Nanobody substitutions at the surface of muconolactone Delta-isomerase

The target is muconolactone Delta-isomerase from the Terrabacteria group.

Target sequence: MEFLVRSENNLPRDTPEHVQRQLRAEERQRAQELREAGILRRLWRVPGRNAAIGLYEAADATELHTALTSLPMWTWMDISIEPLATHPQEMPPS

Starting nanobody and first template, numbered sequentially: DVQLVESGGGLVQPGGSLRLSCAASGFTFSFRDMGWFRQAPGKEREFIGAISANGDKTYYAVSEKGRFTISRDNSKNTLYLQMNSLRPEDTAVYYCAAAFALPRGGELIIKIRYWGQGTLVTVSS

All structures and effects on binding here are computed rather than measured, and reflect how a structure prediction model judges the interface.

Q: What does p.Ala101Leu/p.Lys111Tyr do? In the binder's CDR3 loop, Ala101 has no steady partner, while Lys111 rests against target Glu36.

A: Computed binding goes down. The model cannot place the mutant reliably, so its contacts are unknown. Losing a positive charge beside acidic Glu36 may contribute.

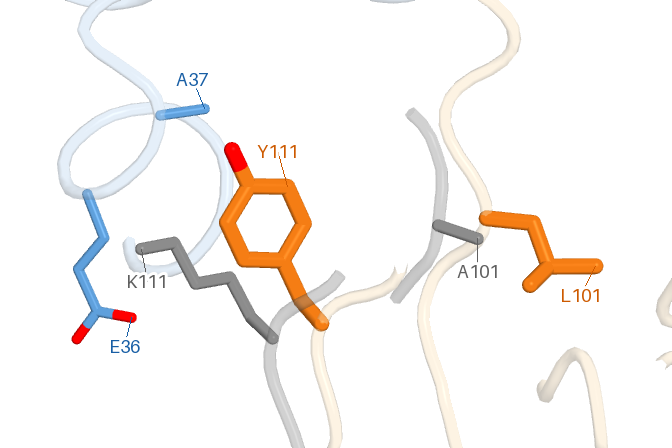
The substitutions p.Lys111Tyr/p.Ala101Leu are shown with target Glu36 and Ala37, with old side chains gray, new ones orange and target residues blue. These views use one predicted model apiece and draw its polar contacts as dashes; the text follows the consensus of the predictions, so the two can differ.

Q: How does p.Arg104His/p.Arg113Asn fare? In CDR3, Arg104 forms salt bridges with target Glu57 and Glu63, touches Ile39, and hydrogen-bonds to the backbone of Ala37, Gly38 and Glu57. Binder Arg113 only grazes target Gln29 and Glu33.

A: It scores far below the template, with no dependable pose. Histidine, shorter and mostly neutral, probably cannot sustain the Arg104 network, although either substitution could be responsible.

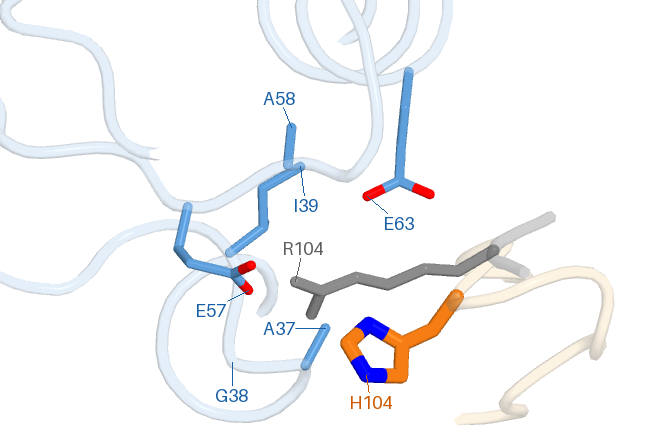
Overlaid on the template pose, p.Arg104His appears with target Ile39, Glu57 and Glu63.

Q: What follows from p.Arg32Gln/p.Leu102Ile? Arg32, in CDR1, pairs with target Glu26 and Glu33 and hydrogen-bonds to Gln29, but lies near the target's positive Arg30. Leu102, in CDR3, touches target Ile39.

A: Computed binding rises sharply, and this mutant becomes the template. Gln32 makes no steady contact, while Ile102 meets target Ile39, Thr66 and Ala67. Binder Asp33 gains a salt bridge to target Arg30, and binder Arg113 now pairs with target Glu26 and Glu33, though Arg104 loses some contacts. Better nonpolar fit, rearranged charges or both may explain the gain.

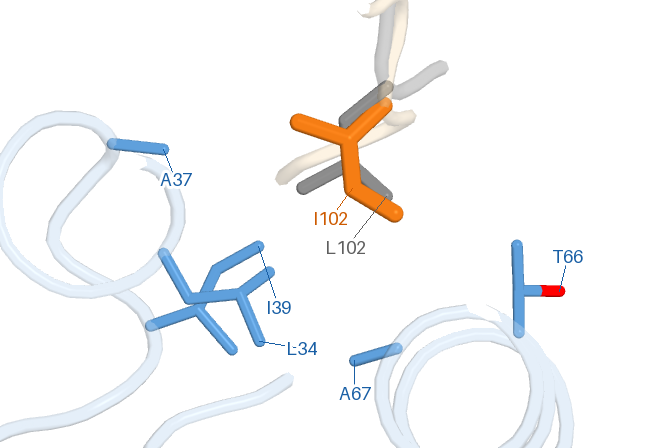
Target Ile39, Thr66 and Ala67 are drawn around p.Leu102Ile.

Q: What about p.Ser30Arg/p.Arg113Tyr? Ser30, in CDR1, has no steady partner. Arg113 bridges target Glu26 and Glu33 and touches Gln29, close to target Arg30.

A: By the model, this mutant is far less likely to bind, and its placement is uncertain. With glutamine at binder position 32, removing Arg113 probably leaves those glutamates short of a positive partner.

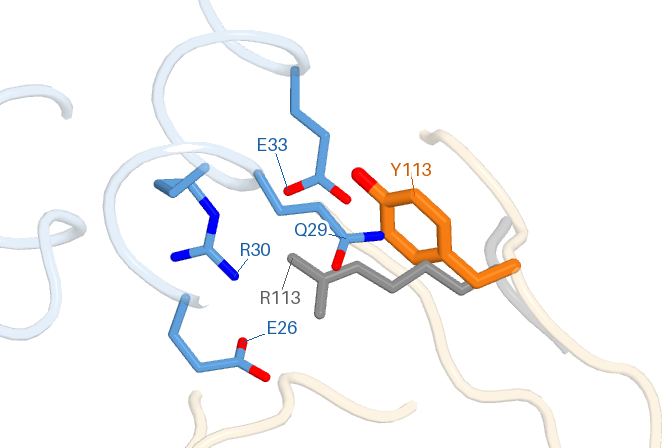
On the template pose, p.Arg113Tyr is shown with target Glu26, Gln29, Arg30 and Glu33.

Q: How does p.Phe31Asn/p.Ile102Val compare? Phe31, in CDR1, lies against the target's helical Gln22, Leu23 and Glu26. Ile102 contacts target Ile39, Thr66 and Ala67.

A: It scores far below the template and yields no reliable pose. Both substitutions remove nonpolar surface, so either could loosen the packing.

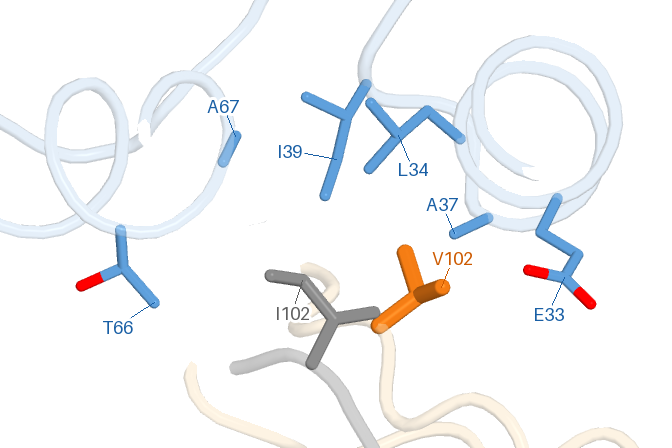
An overlay on the template pose shows p.Ile102Val with target Ile39, Thr66 and Ala67.

Q: What happens with p.Lys57Tyr/p.Arg104Thr/p.Arg113Asn? Lys57, in CDR2, touches target Thr66 and hydrogen-bonds to Thr69. Arg104 engages target Glu57 and the Ala37 and Gly38 backbone, and Arg113 pairs with target Glu26 and Glu33.

A: Computed binding falls steeply, leaving the contacts unresolved. Removing three positive charges probably suits this acidic surface poorly.

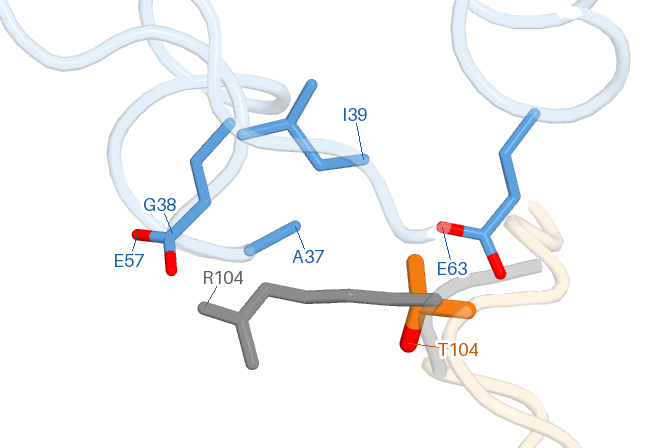
Placed on the template pose, p.Arg104Thr appears with target Ala37, Gly38 and Glu57.

Q: And p.Lys57Asn/p.Lys111Tyr/p.Arg113Tyr? Binder Lys57 contacts target Thr66 and Thr69. Lys111 forms a salt bridge with target Glu36, as Arg113 does with target Glu26 and Glu33.

A: The combination is computed to be highly unfavorable. No trustworthy pose emerges, but neutral side chains cannot keep those salt bridges, which is a plausible cause.

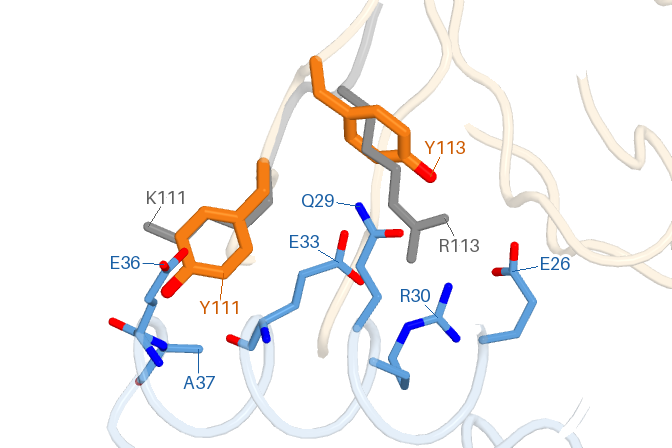
Target Glu26, Glu33 and Glu36 accompany p.Arg113Tyr/p.Lys111Tyr, overlaid on the template pose.

Q: What is the effect of p.Ile109Leu/p.Arg113Leu? Ile109, in CDR3, leans on target Ala37, while Arg113 pairs with target Glu26 and Glu33.

A: The mutant scores far below the template and cannot be placed confidently. Leu113 offers the glutamates neither charge nor side-chain hydrogen bonds, a likely cost, though the altered branching at 109 may also matter.

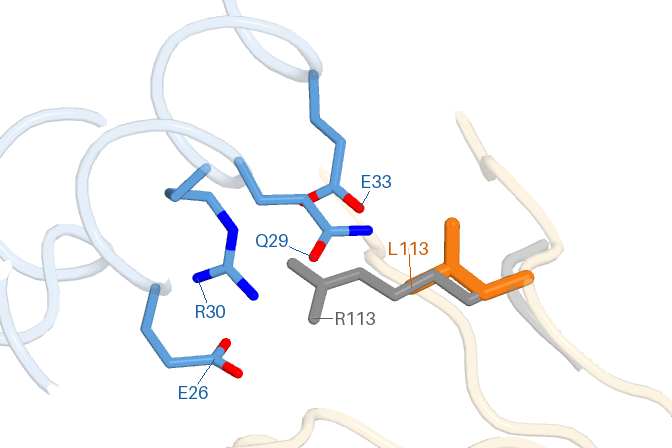
Set on the template pose, p.Arg113Leu is shown with target Glu26 and Glu33.

Q: How does the model judge p.Ile102Arg/p.Gly106Thr? Ile102 sits against target Ile39, Thr66 and Ala67. Gly106, also in CDR3, just brushes target Glu63.

A: It finds the mutant much less likely to bind and settles on no pose. A long, charged arginine may not fit that largely nonpolar patch, and threonine may restrict the loop.

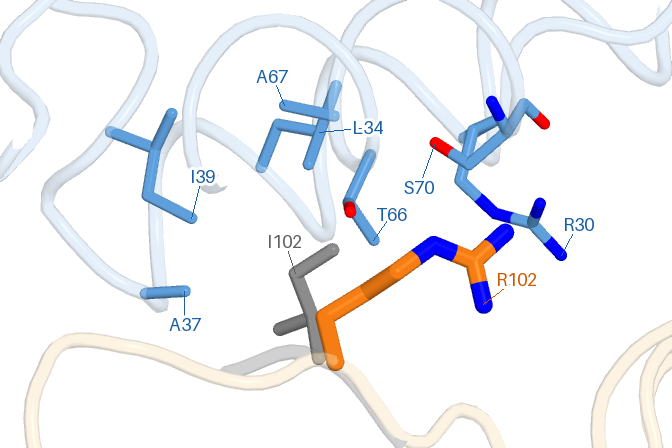
The template pose carries an overlay of p.Ile102Arg, with target Ile39, Thr66 and Ala67.

Q: What comes of p.Thr28Leu/p.Gly105Glu? Thr28, in CDR1, hydrogen-bonds to target Gln22. The backbone of Gly105, in CDR3, does likewise with target Glu63.

A: Computed binding goes down. Leu28 touches Gln22 without the hydrogen bond. Glu105 keeps the backbone bond but sits near target Glu57, and binder Lys111 loses its salt bridge to target Glu36. Charge repulsion and the lost polar contacts may share the blame.

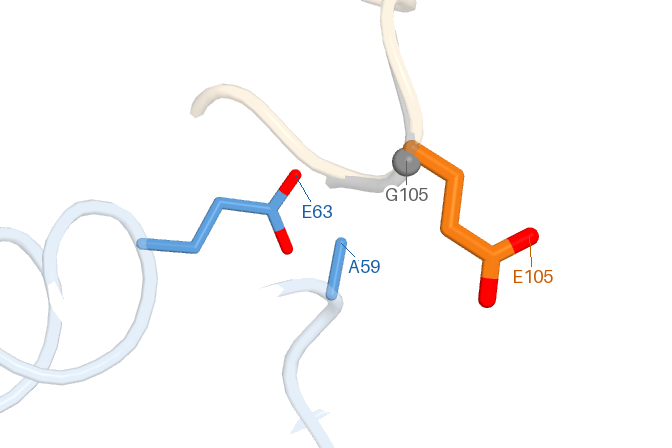
Target Ala59 and Glu63 are drawn with p.Gly105Glu.

Q: Where does p.Thr28Ala/p.Phe100Ala/p.Ile102Val land? Thr28 bonds to target Gln22, and Ile102 meets target Ile39, Thr66 and Ala67. Phe100, in CDR3, covers target Arg30, Glu33, Leu34 and Ser70.

A: It scores far below the template, without a credible pose. All three side chains shrink. Losing the broad phenyl ring is probably costly, but its effect is not isolated.

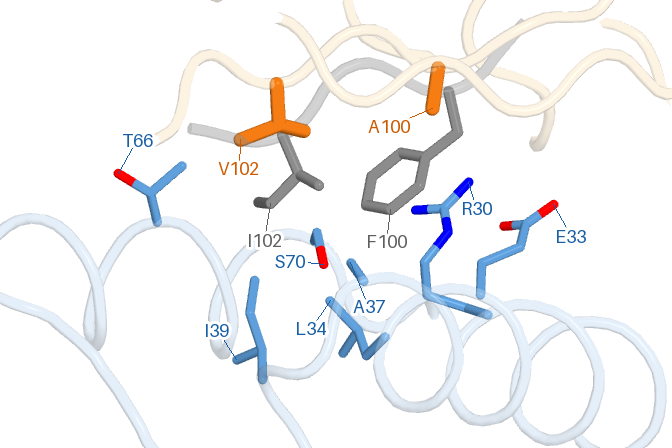
Overlaid on the template pose, p.Ile102Val/p.Phe100Ala appears with target Arg30, Leu34 and Ile39.

Q: What does p.Phe31Leu/p.Gly106Lys/p.Arg113His bring? Phe31 contacts target Gln22, Leu23 and Glu26, Gly106 skims target Glu63, and Arg113 bridges target Glu26 and Glu33.

A: Computed binding drops a long way, and the new contacts are uncertain. Reduced packing at 31, lost charge at 113 or a stiffer loop could each contribute.

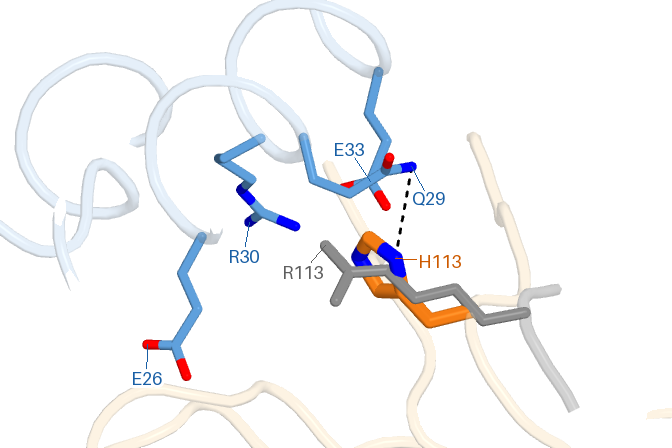
Here p.Arg113His is shown with target Glu26, Gln29, Arg30 and Glu33.

Q: How does p.Ser30Arg/p.Gln32Arg/p.Arg113Tyr fare? Binder Ser30 and Gln32 lack steady partners. Arg113 pairs with target Glu26 and Glu33, near the target's like-charged Arg30.

A: It scores above the template and replaces it. Binder Arg30 only grazes target Gln22. Arg32 forms a salt bridge with target Glu33, despite nearby target Arg30, and Tyr113 lies against that glutamate and hydrogen-bonds to it. Binder Phe31, Phe100 and Pro103 gain contacts with target Pro72, Ala37 and Thr66, respectively, while binder Lys57 loses its contacts. Only Arg32 distinguishes this mutant from the low-scoring p.Ser30Arg/p.Arg113Tyr, suggesting that tyrosine works at 113 when position 32 supplies the charge.

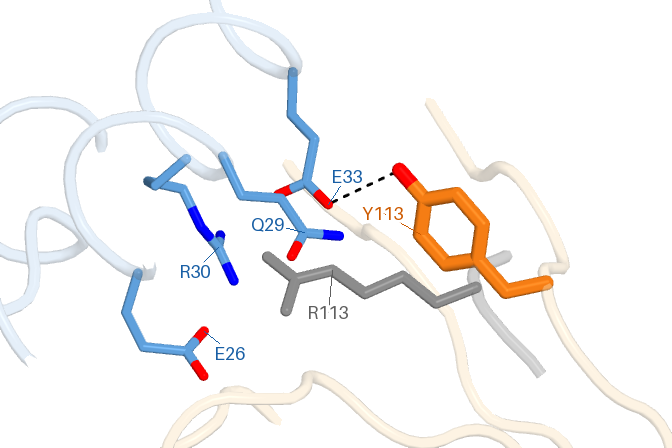
Target Glu26, Gln29, Arg30 and Glu33 are shown around p.Arg113Tyr.

Q: What about p.Arg32Tyr/p.Asp33Leu/p.Phe100Gly? Binder Arg32 and Asp33 pair with target Glu33 and Arg30, respectively. Phe100 rests on target Arg30, Glu33, Leu34 and Ala37.

A: This set is computed to be strongly unfavorable, with no reliable placement. Removing both charges and the ring probably strips away much of the grip on this helix.

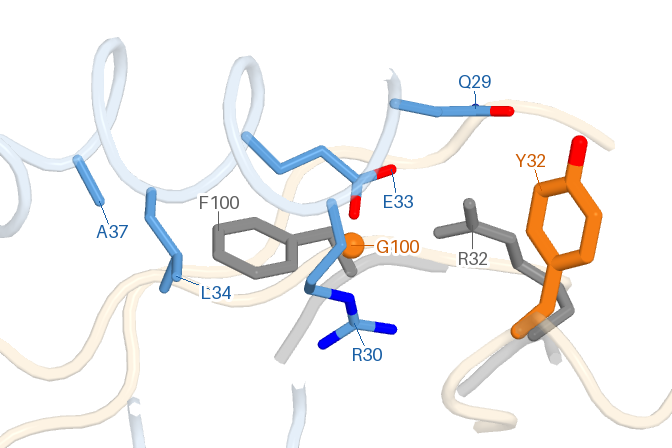
On the template pose, p.Phe100Gly/p.Arg32Tyr appears with target Arg30, Glu33 and Leu34.

Q: What happens with p.Ala99Met/p.Gly105Ser? Ala99, in CDR3, has no steady target contact, and the Gly105 backbone bonds to target Glu63.

A: Computed binding is about level, so the template stays. Met99 finds no steady partner either, and Ser105 keeps the backbone bond, which apparently does not require glycine.

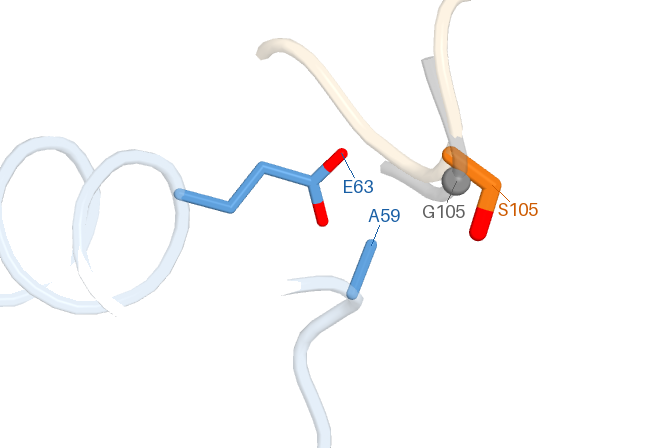
The view shows p.Gly105Ser with target Ala59 and Glu63.

Q: How does p.Arg104Tyr/p.Ile109Trp/p.Lys111Arg compare? Arg104 engages target Ala37, Gly38, Ile39 and Glu57. Ile109 touches target Ala37, and Lys111 pairs with target Glu36.

A: By the model, it is far less likely to bind, and its pose is unresolved. Tyrosine cannot replace the Arg104 salt bridge and tryptophan may crowd Ala37, so either could be at fault.

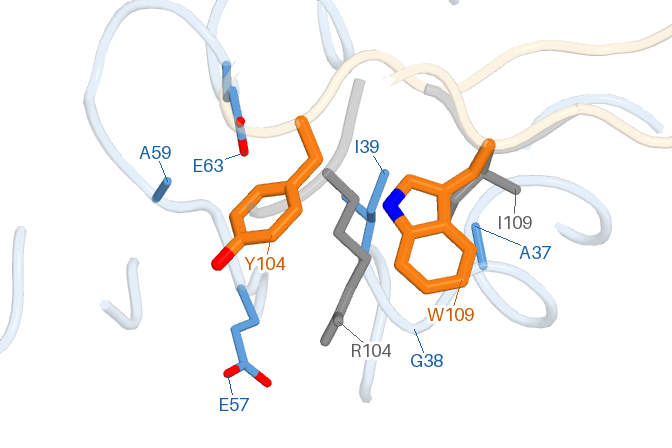
Laid onto the template pose, p.Arg104Tyr/p.Ile109Trp is shown with target Ala37, Ile39 and Glu57.

The best design overall carries p.Ser30Arg/p.Leu102Ile/p.Arg113Tyr relative to the start, with Arg32 restored, and its computed binding is far above that of the starting nanobody.

Final sequence: DVQLVESGGGLVQPGGSLRLSCAASGFTFRFRDMGWFRQAPGKEREFIGAISANGDKTYYAVSEKGRFTISRDNSKNTLYLQMNSLRPEDTAVYYCAAAFAIPRGGELIIKIYYWGQGTLVTVSS

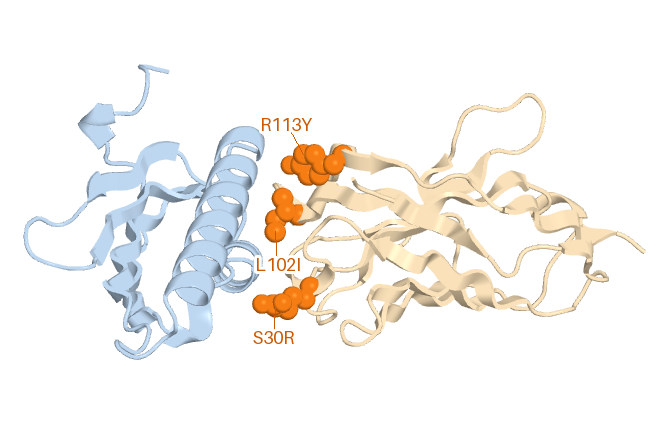
The whole final complex shows the target in pale blue, the binder in pale orange, and side chains that differ from the start as orange spheres.

The predictions favor aromatic rings at binder positions 31 and 100, against the target stretch from Gln22 to Ala37. They also favor Ile102 beside target Leu34, Ile39 and Thr66, and Ile109 on target Ala37.

Around that packing, the favored binder matches charges: Arg104 to target Glu57 and nearby backbone, Lys111 to target Glu36, Asp33 to target Arg30, and Arg32, alongside Tyr113, to target Glu33. Binder Thr28 adds a hydrogen bond to target Gln22, and the backbone at 105 and 106 bonds to target Glu63, with glycine or serine acceptable at 105.

The predictions argue against leaving both 32 and 113 without arginine, replacing Arg104, shrinking the nonpolar side chains, or placing a charge at 102 or an acid at 105. Because the substitutions come in groups, most of these single-position preferences remain inferences.